A 75-residue minibinder on an HNH endonuclease signature motif protein from Nocardioides, one substitution at a time

The target is an HNH endonuclease signature motif containing protein from Nocardioides, possibly one domain of it. Everything below, structures and outcomes alike, was computed; nothing was measured in an assay.

Target sequence: MTQIVIYAHLSADAITGLAGPTGDATGEALCARVEQAGQRLLSVEQVRAWCGRPDARVMIKPVIDLRERLETKGYTPTAAMRDYGIVRDGTCVFPWCGRNARLGDLDHIVPYDHDHPDRGGPTSTDNLAALCRRHHRLKTKGRWRYRMTEPGVFDWTSPLGWTYRRDHTGSRFTGRAGPEPGHVLRDDRCSDPDLHPPDE

Starting binder: MVKELKKLLLKYLGIEFDEDGNVKPKTGKKITEKSFEKVMKAFNKSDDDDDDELVEADKIMDKVMDYFFKNQKLQ

Co-folded model of the target and the binder:
Amino acid sequence: MTQIVIYAHLSADAITGLAGPTGDATGEALCARVEQAGQRLLSVEQVRAWCGRPDARVMIKPVIDLRERLETKGYTPTAAMRDYGIVRDGTCVFPWCGRNARLGDLDHIVPYDHDHPDRGGPTSTDNLAALCRRHHRLKTKGRWRYRMTEPGVFDWTSPLGWTYRRDHTGSRFTGRAGPEPGHVLRDDRCSDPDLHPPDE
Amino acid sequence: MVKELKKLLLKYLGIEFDEDGNVKPKTGKKITEKSFEKVMKAFNKSDDDDDDELVEADKIMDKVMDYFFKNQKLQ
């Protein structure tokens, strides 16, 4: 049998509207973001209709507090950290990527060091970001670097030093890192290929 | 994958490459942040598993950016 799984993201106010009449909710409170609909907003009434089907199973996950920092020892993020990253990021955080975060991996922004974990980046929500398989491979095999400056806000630097910002409003070009600072462009001691300086 | 990227670059940015791999712009296309965004969005949707082509395509995109920065065409 084919199962269809739908992930809908609702505010607490939208959940309250599901339980009662629609009188008090605003337009935003009456909507759910549905991952399988390209992250589009659908009405809470549509979600309620789906939940009311006799062949539906409904699972409600608790509210995730994105101000909380979660951390674990070791390399592998916990299931809670994965849920945290999916909710915070929504999609792969590579500039102009729209792939659903649930379909990708959590990447260590500062790489984990398997030989000396105290020298690498922690396995924590402020050092994990959702990347699709393609852009995870690009970060690993290319020399792209990135950092999270605020929850869900990412600054990327390409191998030639071009910089980009991705946040919840989208992606944009932001400028150029200097071509000379190796600590910005070449400080991946573990796996980086040669950095490509400007040809001139 | 690299062929697909080159098609997108021609379509949205009006860019070709000469036999040496250098950027060769065609007249008639205005290069803007929005046109660059269109290329990136379309290219990021492609599926591939070839790491060597992925890295090569990324180098091509960086060369395009370097060309436009030097010529101050990206706005």
């Amino acid at each position: 049998m084919t199962q269809i799984v739908i992930y809908a993201h609702l505010s607490a106010d939208a959940i309250t509207g599901l339980a009662g009449p629609t009188g008090d909710a605003t337009g935003e409170a009456l909507c759910a973001r549905v991952e399988q609909a390209g992250q589009r907003l659908l009405s809470v009434e549509q979600v309620r209709a789906w939940c009311g089907r006799p062949d539906a199973r409904v699972m409600i996950k608790p509210v995730i507090d994105l101000r909380e920092r979660l951390e674990t020892k070791g390399y592998t993020p916990t299931a809670a950290m994965r849920d945290y990253g999916i909710v915070r990021d929504g999609t792969c955080v590579f500039p102009w990527c729209g792939r659903n975060a649930r379909l990708g991996d959590l990447d260590h922004i500062v790489p984990y060091d398997h030989d000396h974990p105290d020298r690498g980046g922690p396995t924590s929500t402020d050092n994990l970001a959702a990347l699709c398989r393609r852009h995870h491979r690009l970060k690993t095999k290319g020399r792209w670097r990135y950092r999270m400056t605020e929850p869900g806000v990412f600054d990327w630097t390409s191998p030639l030093g071009w910089t980009y910002r991705r946040d919840h409003t989208g992606s944009r070009f932001t400028g150029r890192a200097g071509p000379e600072p190796g600590h910005v462009l070449r400080d991946d001691r573990c796996s980086d290929p040669d950095l490509h300086p400007p040809d001139e | 994958m690299v062929k697909e990227l080159k098609k997108l670059l021609l379509k949205y940015l009006g860019i070709e490459f000469d036999e040496d791999g250098n950027v060769k712009p065609k007249t008639g296309k205005k290069i803007t942040e929005k046109s660059f965004e269109k290329v990136m969005k379309a290219f990021n949707k492609s599926d591939d598993d070839d790491d060597d082509e992925l890295v090569e395509a990324d180098k091509i995109m960086d060369k395009v950016m370097d060309y436009f920065f030097k010529n101050q065409k990206l706005q």

The starting design sits on the target with two helices and the loop between them. On helix 2, the binder's F36, E37, M40 and K41 all pack on the target's W96, while N44 hydrogen-bonds to H135 and to the backbone of P95 and W96. The loop and the start of helix 3 are rich in aspartate and face target arginines: D47 pairs with R99, D48 with R137, D49 with R133 and R137, and D51 with R137 and K141. Further along helix 3, L54 lies against R134, R137 and L138, D58 meets L138 and W144, and D62 hydrogen-bonds to S158 and the backbone of L160. M65, D66, F69 and L74 cover W162, F173 and R176. Each mutant below is compared with the parent, meaning the best design at that point.

The first mutant was K41→I/F43→D, both on helix 2. K41 packed on the target's W96; F43 packed on R134 and also hydrogen-bonded to it through its backbone. By the score, the mutant was level with the parent, which was kept. I41 still packed on W96, and D43 kept the backbone bond while adding a salt bridge to R134, though the binder's F36 lost its contact with W96. An acid beside an arginine is a sensible swap for a ring there, which may be why little changed.

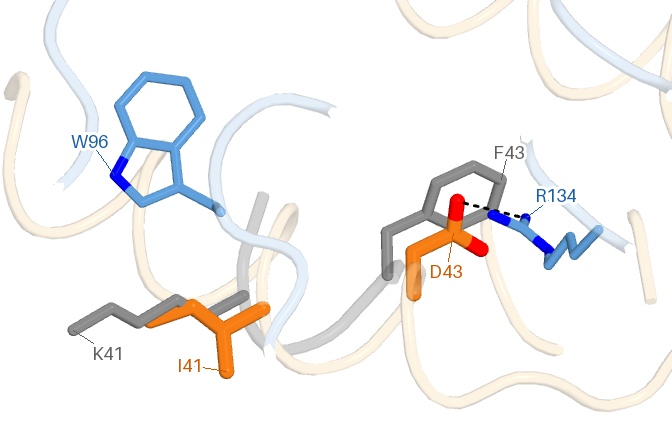
Close-up of K41→I/F43→D with the target's W96 and R134; the old side chains are gray, the new ones orange and the target's residues blue. Each close-up shows one of several predicted models, with close polar atoms joined by dashes; a bond that most other predictions lack is treated as absent in the text.

Next came M65→F on helix 3, where the methionine packed on W162 and F173 of the target. The score hardly separated the two designs, so the parent stayed. F65 kept W162 but exchanged F173 for W144, and the neighboring D62 lost its hydrogen bond to the backbone of L160. One greasy side chain replaced another, and the gains and losses probably offset.

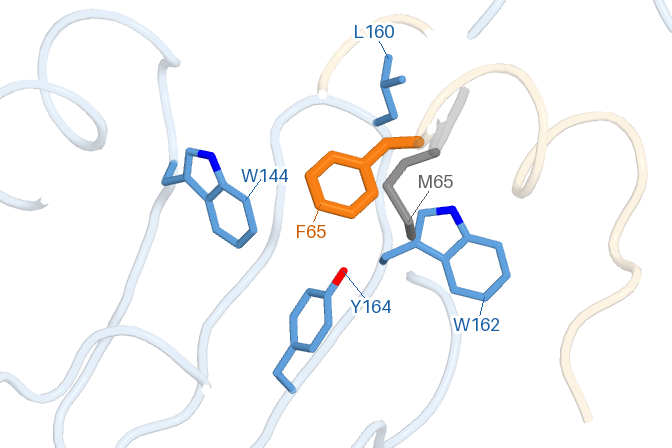
Close-up of M65→F, with the old binder laid onto the new pose, near the target's W144, L160, W162 and Y164.

D47→E changed a loop residue that formed a salt bridge with the target's R99. This mutant is predicted to bind about as well as the parent, which was carried on. E47 has the same charge on a longer side chain, yet it held no steady contact with the target. The likely reading is that the R99 salt bridge was contributing little.

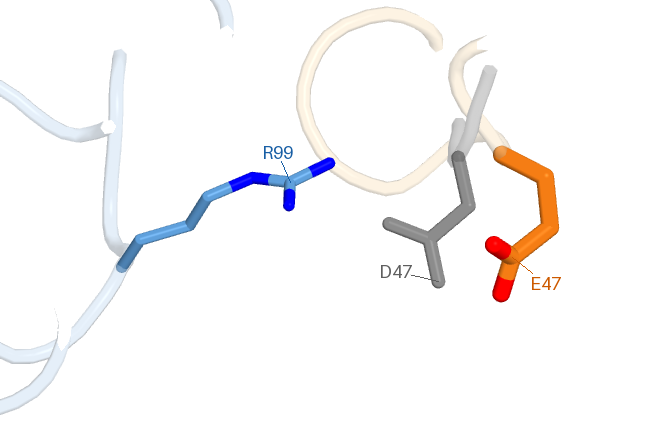
Close-up of D47→E with the target's R99.

The E37→N/K45→Y mutant altered two helix 2 positions. E37 packed on W96, and K45 hydrogen-bonded to R99 through its backbone. It is predicted to bind more weakly, and the parent was retained. The model did not settle on a trustworthy placement, so the new contacts can't be read, and nothing here says which substitution did the harm.

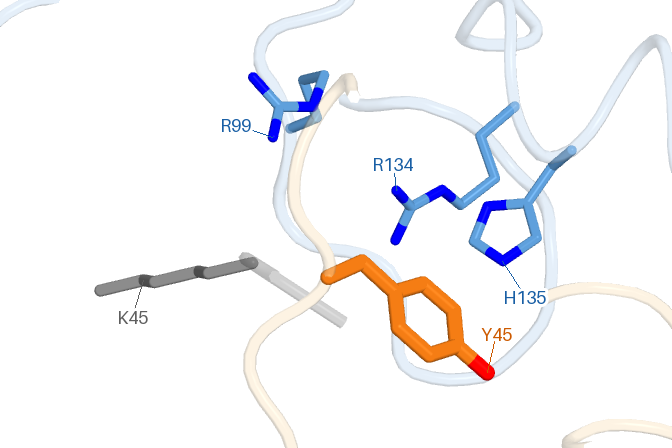
Close-up of K45→Y with the target's R99, R134 and H135.

F69→E/K70→E fell near the end of helix 3. F69 packed on the target's W162; K70 had no steady contact. The mutant was inferior by the score, so the parent stayed in place. Its pose was too uncertain to interpret. Putting a charged acid where a ring had faced tryptophan is a plausible cause, but K70→E came along with it.

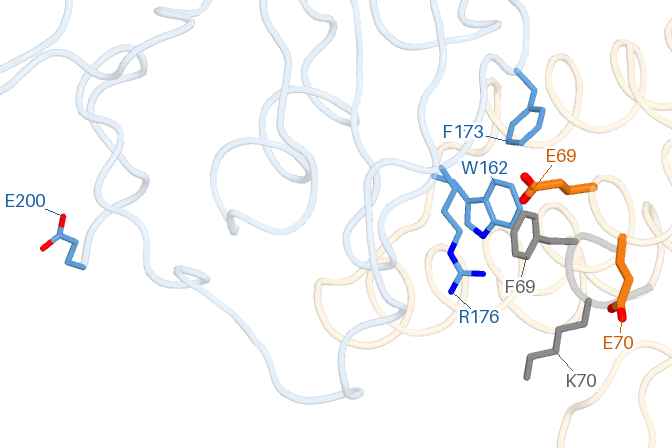
Close-up of F69→E/K70→E with the target's W162, F173, R176 and E200.

L74→T tested the far end of helix 3, where the leucine packed on F173. No meaningful difference was predicted, and the parent was kept. T74 is smaller and more polar, and it made no steady contact. The leucine's touch on F173 was probably worth little.

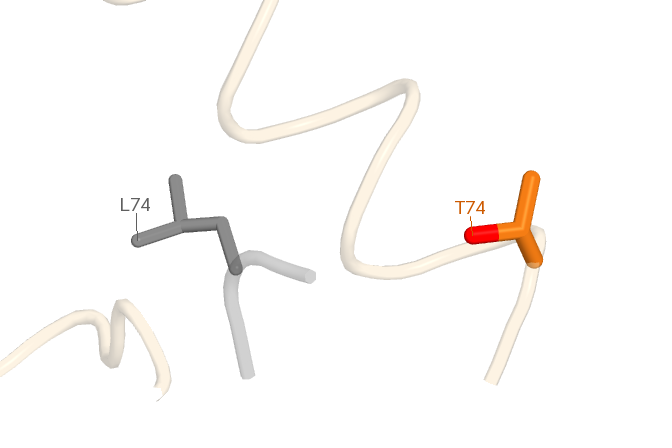
Close-up of L74→T, with the old binder laid onto the new pose; no target residue is close enough to be drawn.

E37→W/D49→W placed a tryptophan on helix 2 and another in the loop. E37 packed on W96, and D49 formed salt bridges with R133 and R137. The result was a predicted loss, and the parent carried on. Again no reliable pose came out. Swapping D49 for tryptophan removes a negative charge facing two arginines, which may have hurt, but the bulk added at 37 can't be ruled out.

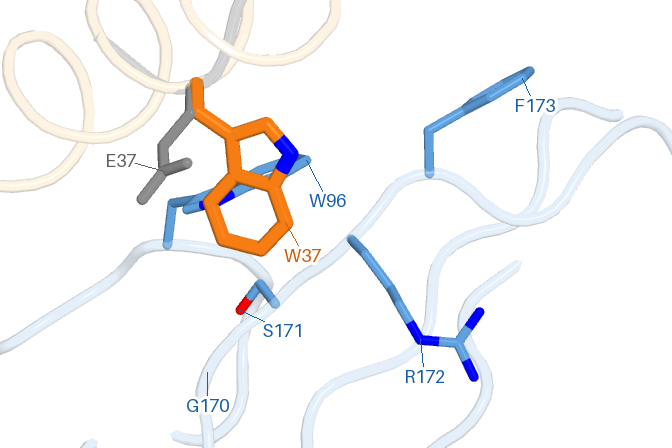
Close-up of E37→W, laid onto the earlier design's pose, with the target's W96, G170, S171, R172 and F173.

K41→R/L54→M paired a helix 2 change with one on helix 3. K41 packed on W96, and L54 on R134, R137 and L138. The score put this mutant on a par with the parent, which was not replaced. R41 only grazed W96, M54 kept R137 and L138 but not R134, and the binder's D66 lost its salt bridge with R176. Methionine is about as greasy as leucine, which fits the small effect.

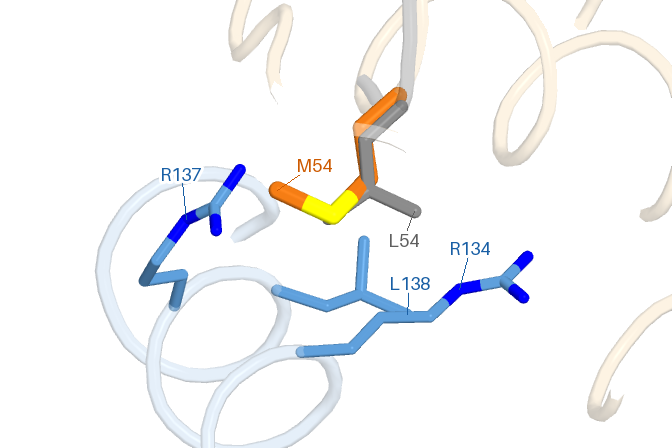
Close-up of L54→M with the target's R134, R137 and L138.

L74→M returned to the end of helix 3, where the leucine packed on F173. Predicted binding was essentially unchanged, and the parent remained. M74 made no steady contact, and the D66 salt bridge with R176 was lost here too. As with threonine, the model seems indifferent to what sits at 74.

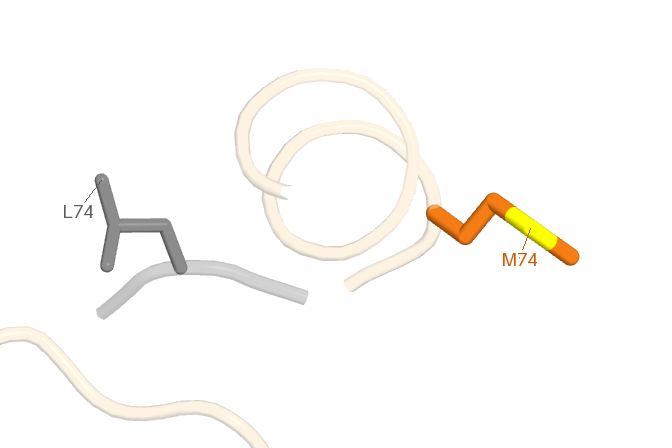
Close-up of L74→M, with the old binder laid onto the new pose; no target residue is close enough to be drawn.

The E37→L/F69→Q mutant changed one residue that packed on W96 and one that packed on W162. It came out even with the parent, which was kept. L37 still packed on W96 and Q69 on W162, while F36 lost its contact with W96. Glutamine is polar but uncharged, so it may sit beside tryptophan more easily than the glutamate tried earlier.

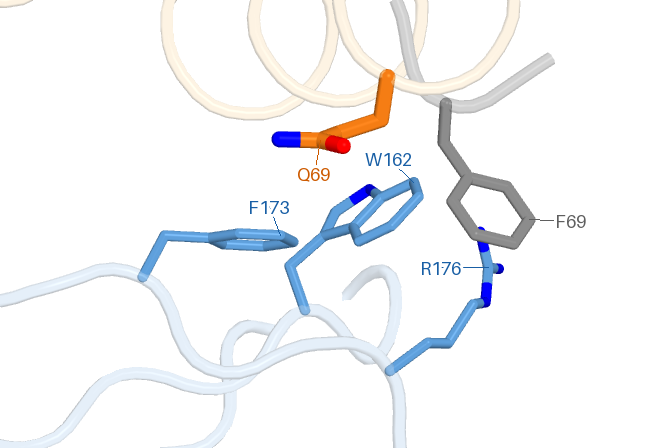
Close-up of F69→Q with the target's W162, F173 and R176.

D58→S was a single change in the middle of helix 3. D58 packed on L138 and W144 and hydrogen-bonded to W144. The mutant is predicted to bind far more tightly, and it became the new parent. S58 kept the hydrogen bond to W144 and the contact with L138, and the binder's V55 now reached G142. With only one edit made, the gain belongs to it; probably a small neutral side chain suits this greasy spot better than a charged one.

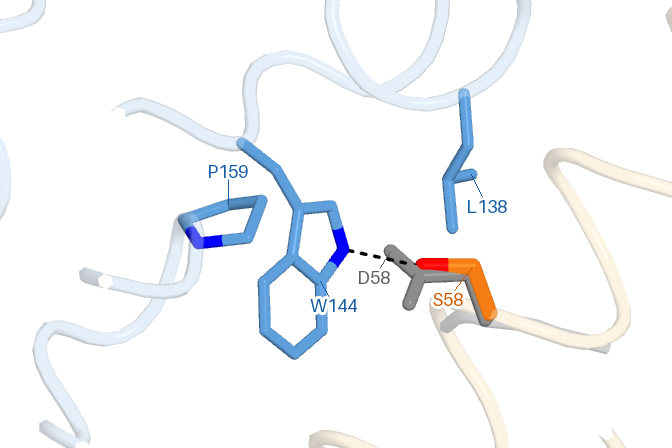
Close-up of D58→S with the target's L138, W144 and P159.

D51→N/D62→V removed two acids from helix 3 of that parent. D51 formed salt bridges with R137 and K141, and D62 hydrogen-bonded to S158 and the backbone of L160. A large predicted loss followed, so the D58→S design stayed as parent. No dependable pose was found. Asparagine can't supply the charge, nor valine the hydrogen bonds, so either change could be to blame.

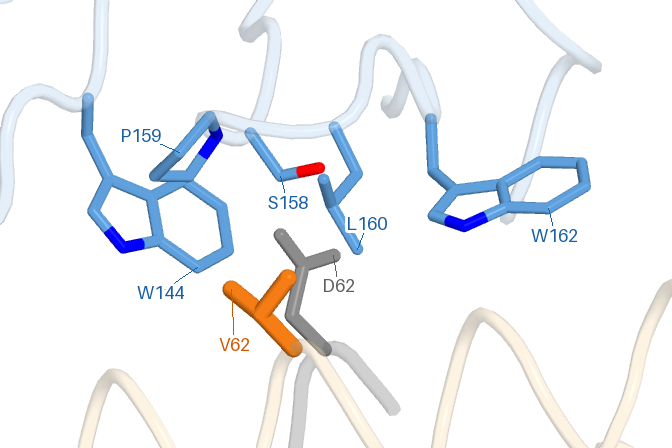
Close-up of D62→V with the target's W144, S158, P159, L160 and W162.

L54→I was another lone substitution, at the leucine packing on R134, R137 and L138. It is predicted to bind more weakly, and the parent held. I54 kept R134 and L138 but lost R137, and D66 lost its salt bridge with R176, even though S46 and S58 picked up contacts. The two side chains are equally greasy, so shape is the likelier issue.

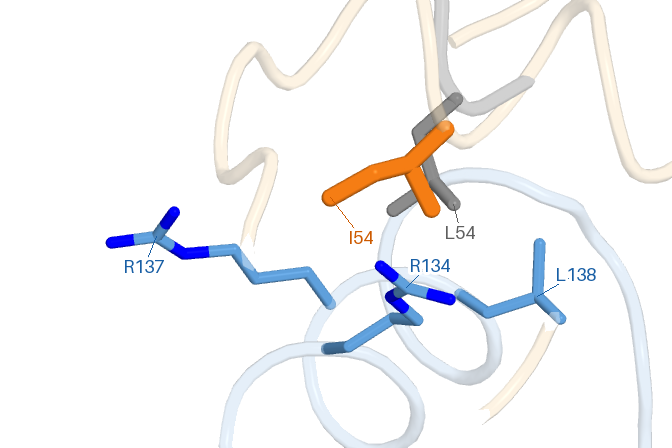
Close-up of L54→I with the target's R134, R137 and L138.

M40→F/F69→Y changed one residue on each helix. M40 packed on W96, and F69 on W162 and F173. This mutant was superior by the score and became the parent. F40 now packed on F94, P95, W96 and Y164, while Y69 held on to W162. An aromatic ring fits well among such neighbors, which may explain the gain, though the two substitutions were never tested apart.

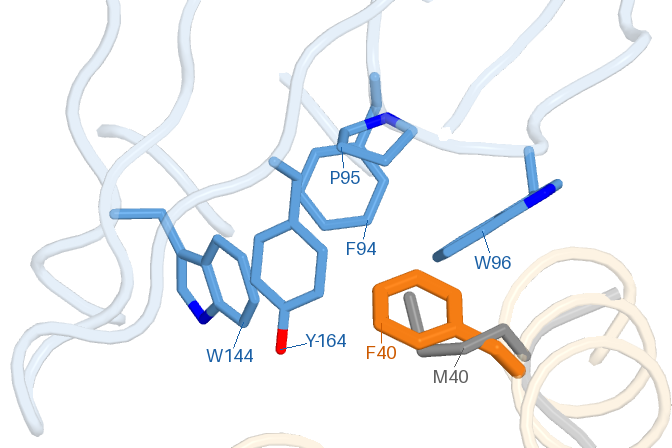
Close-up of M40→F with the target's F94, P95, W96, W144 and Y164.

F40→Q/D62→E started from that design. F40 touched F94, P95, W96 and Y164; D62 hydrogen-bonded to S158 and the backbone of L160. By the score it was far inferior, and the parent was retained. Q40 kept only W96, whereas E62 preserved both hydrogen bonds and added W162. The lost ring contacts are the more visible damage, but the pair can't be separated.

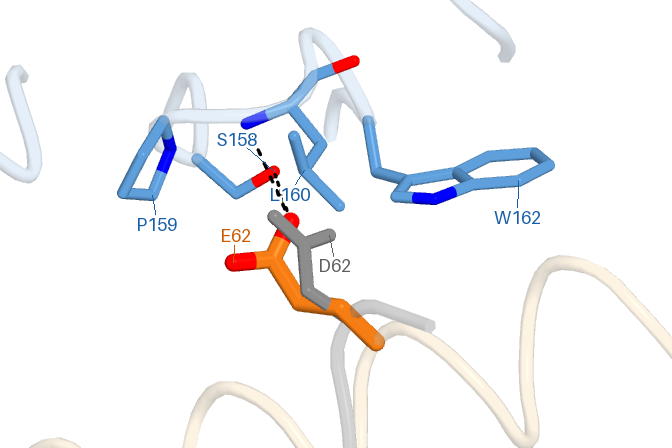
Close-up of D62→E with the target's S158, P159, L160 and W162.

With D49→E/S58→V, the loop and helix 3 changed together. D49 made a backbone hydrogen bond to R137, and S58 packed on L138. Predicted binding dropped sharply, leaving the parent in place. The whole pose shifted: E49 merely brushed R137, V58 packed on L138 and W144, and F40 lost P95. Extra greasy contact at 58 did not rescue the design, and the contacts don't show which edit moved it.

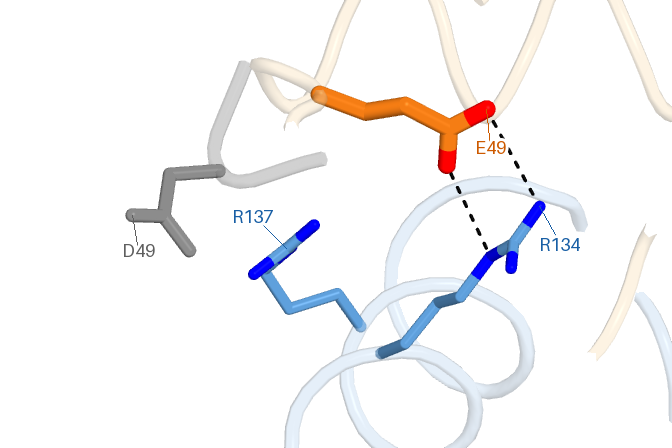
Close-up of D49→E, with the old binder laid onto the new pose, near the target's R134 and R137.

D51→E/Y69→L touched both ends of helix 3. D51 formed a salt bridge with R137, and Y69 packed on W162. The prediction was a loss, and the parent survived. The pose shifted again; E51 packed on K141 without the R137 salt bridge, L54 also lost R137, and L69 packed on W162 and F173. Glutamate's extra length may have cost the charge pairing, but leucine at 69 could also have contributed.

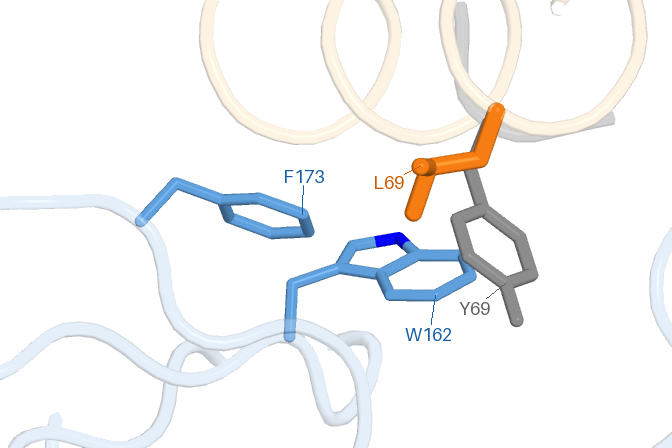
Close-up of Y69→L, with the old binder laid onto the new pose, near the target's W162 and F173.

E33→Q/S46→M changed the start of helix 2 and the loop. E33 barely met F173, and S46 hydrogen-bonded to R134 through its backbone. The mutant is predicted to bind more tightly than the parent and replaced it. Q33 had no steady contact, M46 kept the backbone bond, F43 gained packing on R134, and D49 lost its backbone bond to R137. These contacts don't really explain the gain, and the pair was not split.

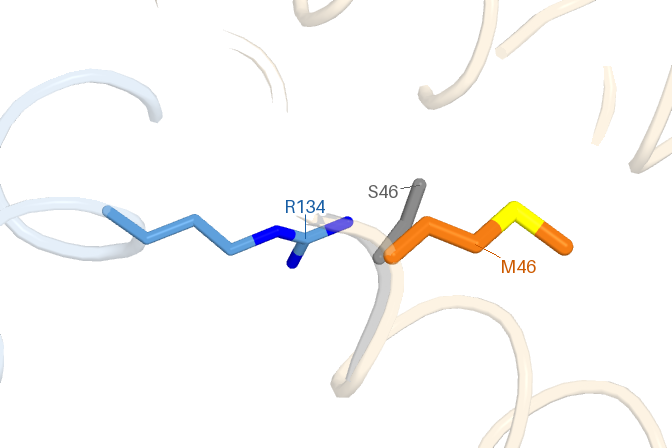
Close-up of S46→M with the target's R134.

That was the last mutant, and it is the overall best: the start plus E33→Q, M40→F, S46→M, D58→S and F69→Y, with a large predicted gain over where it began.

Final binder: MVKELKKLLLKYLGIEFDEDGNVKPKTGKKITQKSFEKVFKAFNKMDDDDDDELVEASKIMDKVMDYFYKNQKLQ

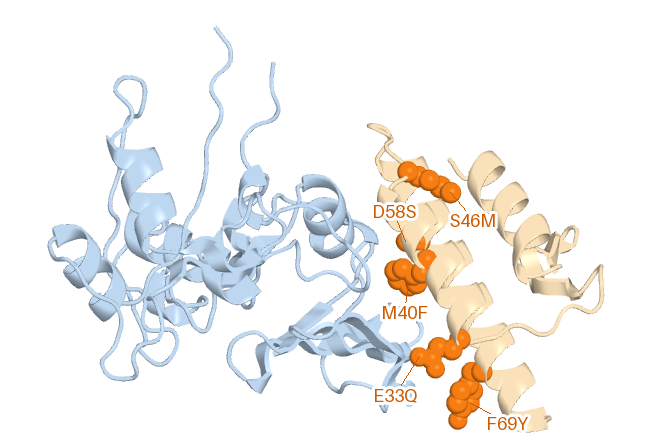
The whole final complex, with the target pale blue, the binder pale orange and the side chains that differ from the start shown as orange spheres.

So what do the predictions favor against this target? The clearest lesson is at 58, beside L138 and W144: a small, polar, uncharged side chain beat aspartate on its own, while valine appeared only in a pair that did badly. At 54, against R134, R137 and L138, leucine is favored; isoleucine alone was worse, and methionine held level alongside K41→R. Position 40 seems to want an aromatic ring among F94, P95, W96 and Y164, though both the gain with phenylalanine and the loss with glutamine came in pairs.

Aspartate looks best kept at 51, facing R137 and K141, and at 62, near S158 and L160, since every pair that changed either one lost. At 69, over W162, an aromatic is the safer choice: glutamine was tolerated in a pair, while the pairs with glutamate and leucine fell. Both pairs that altered D49 also lost, so it is a risky place to edit. Positions 47, 65 and 74 tolerated the single changes tried, so they are poor places to look for large gains. The benefit of Q33 with M46 is worth keeping, but its cause remains open.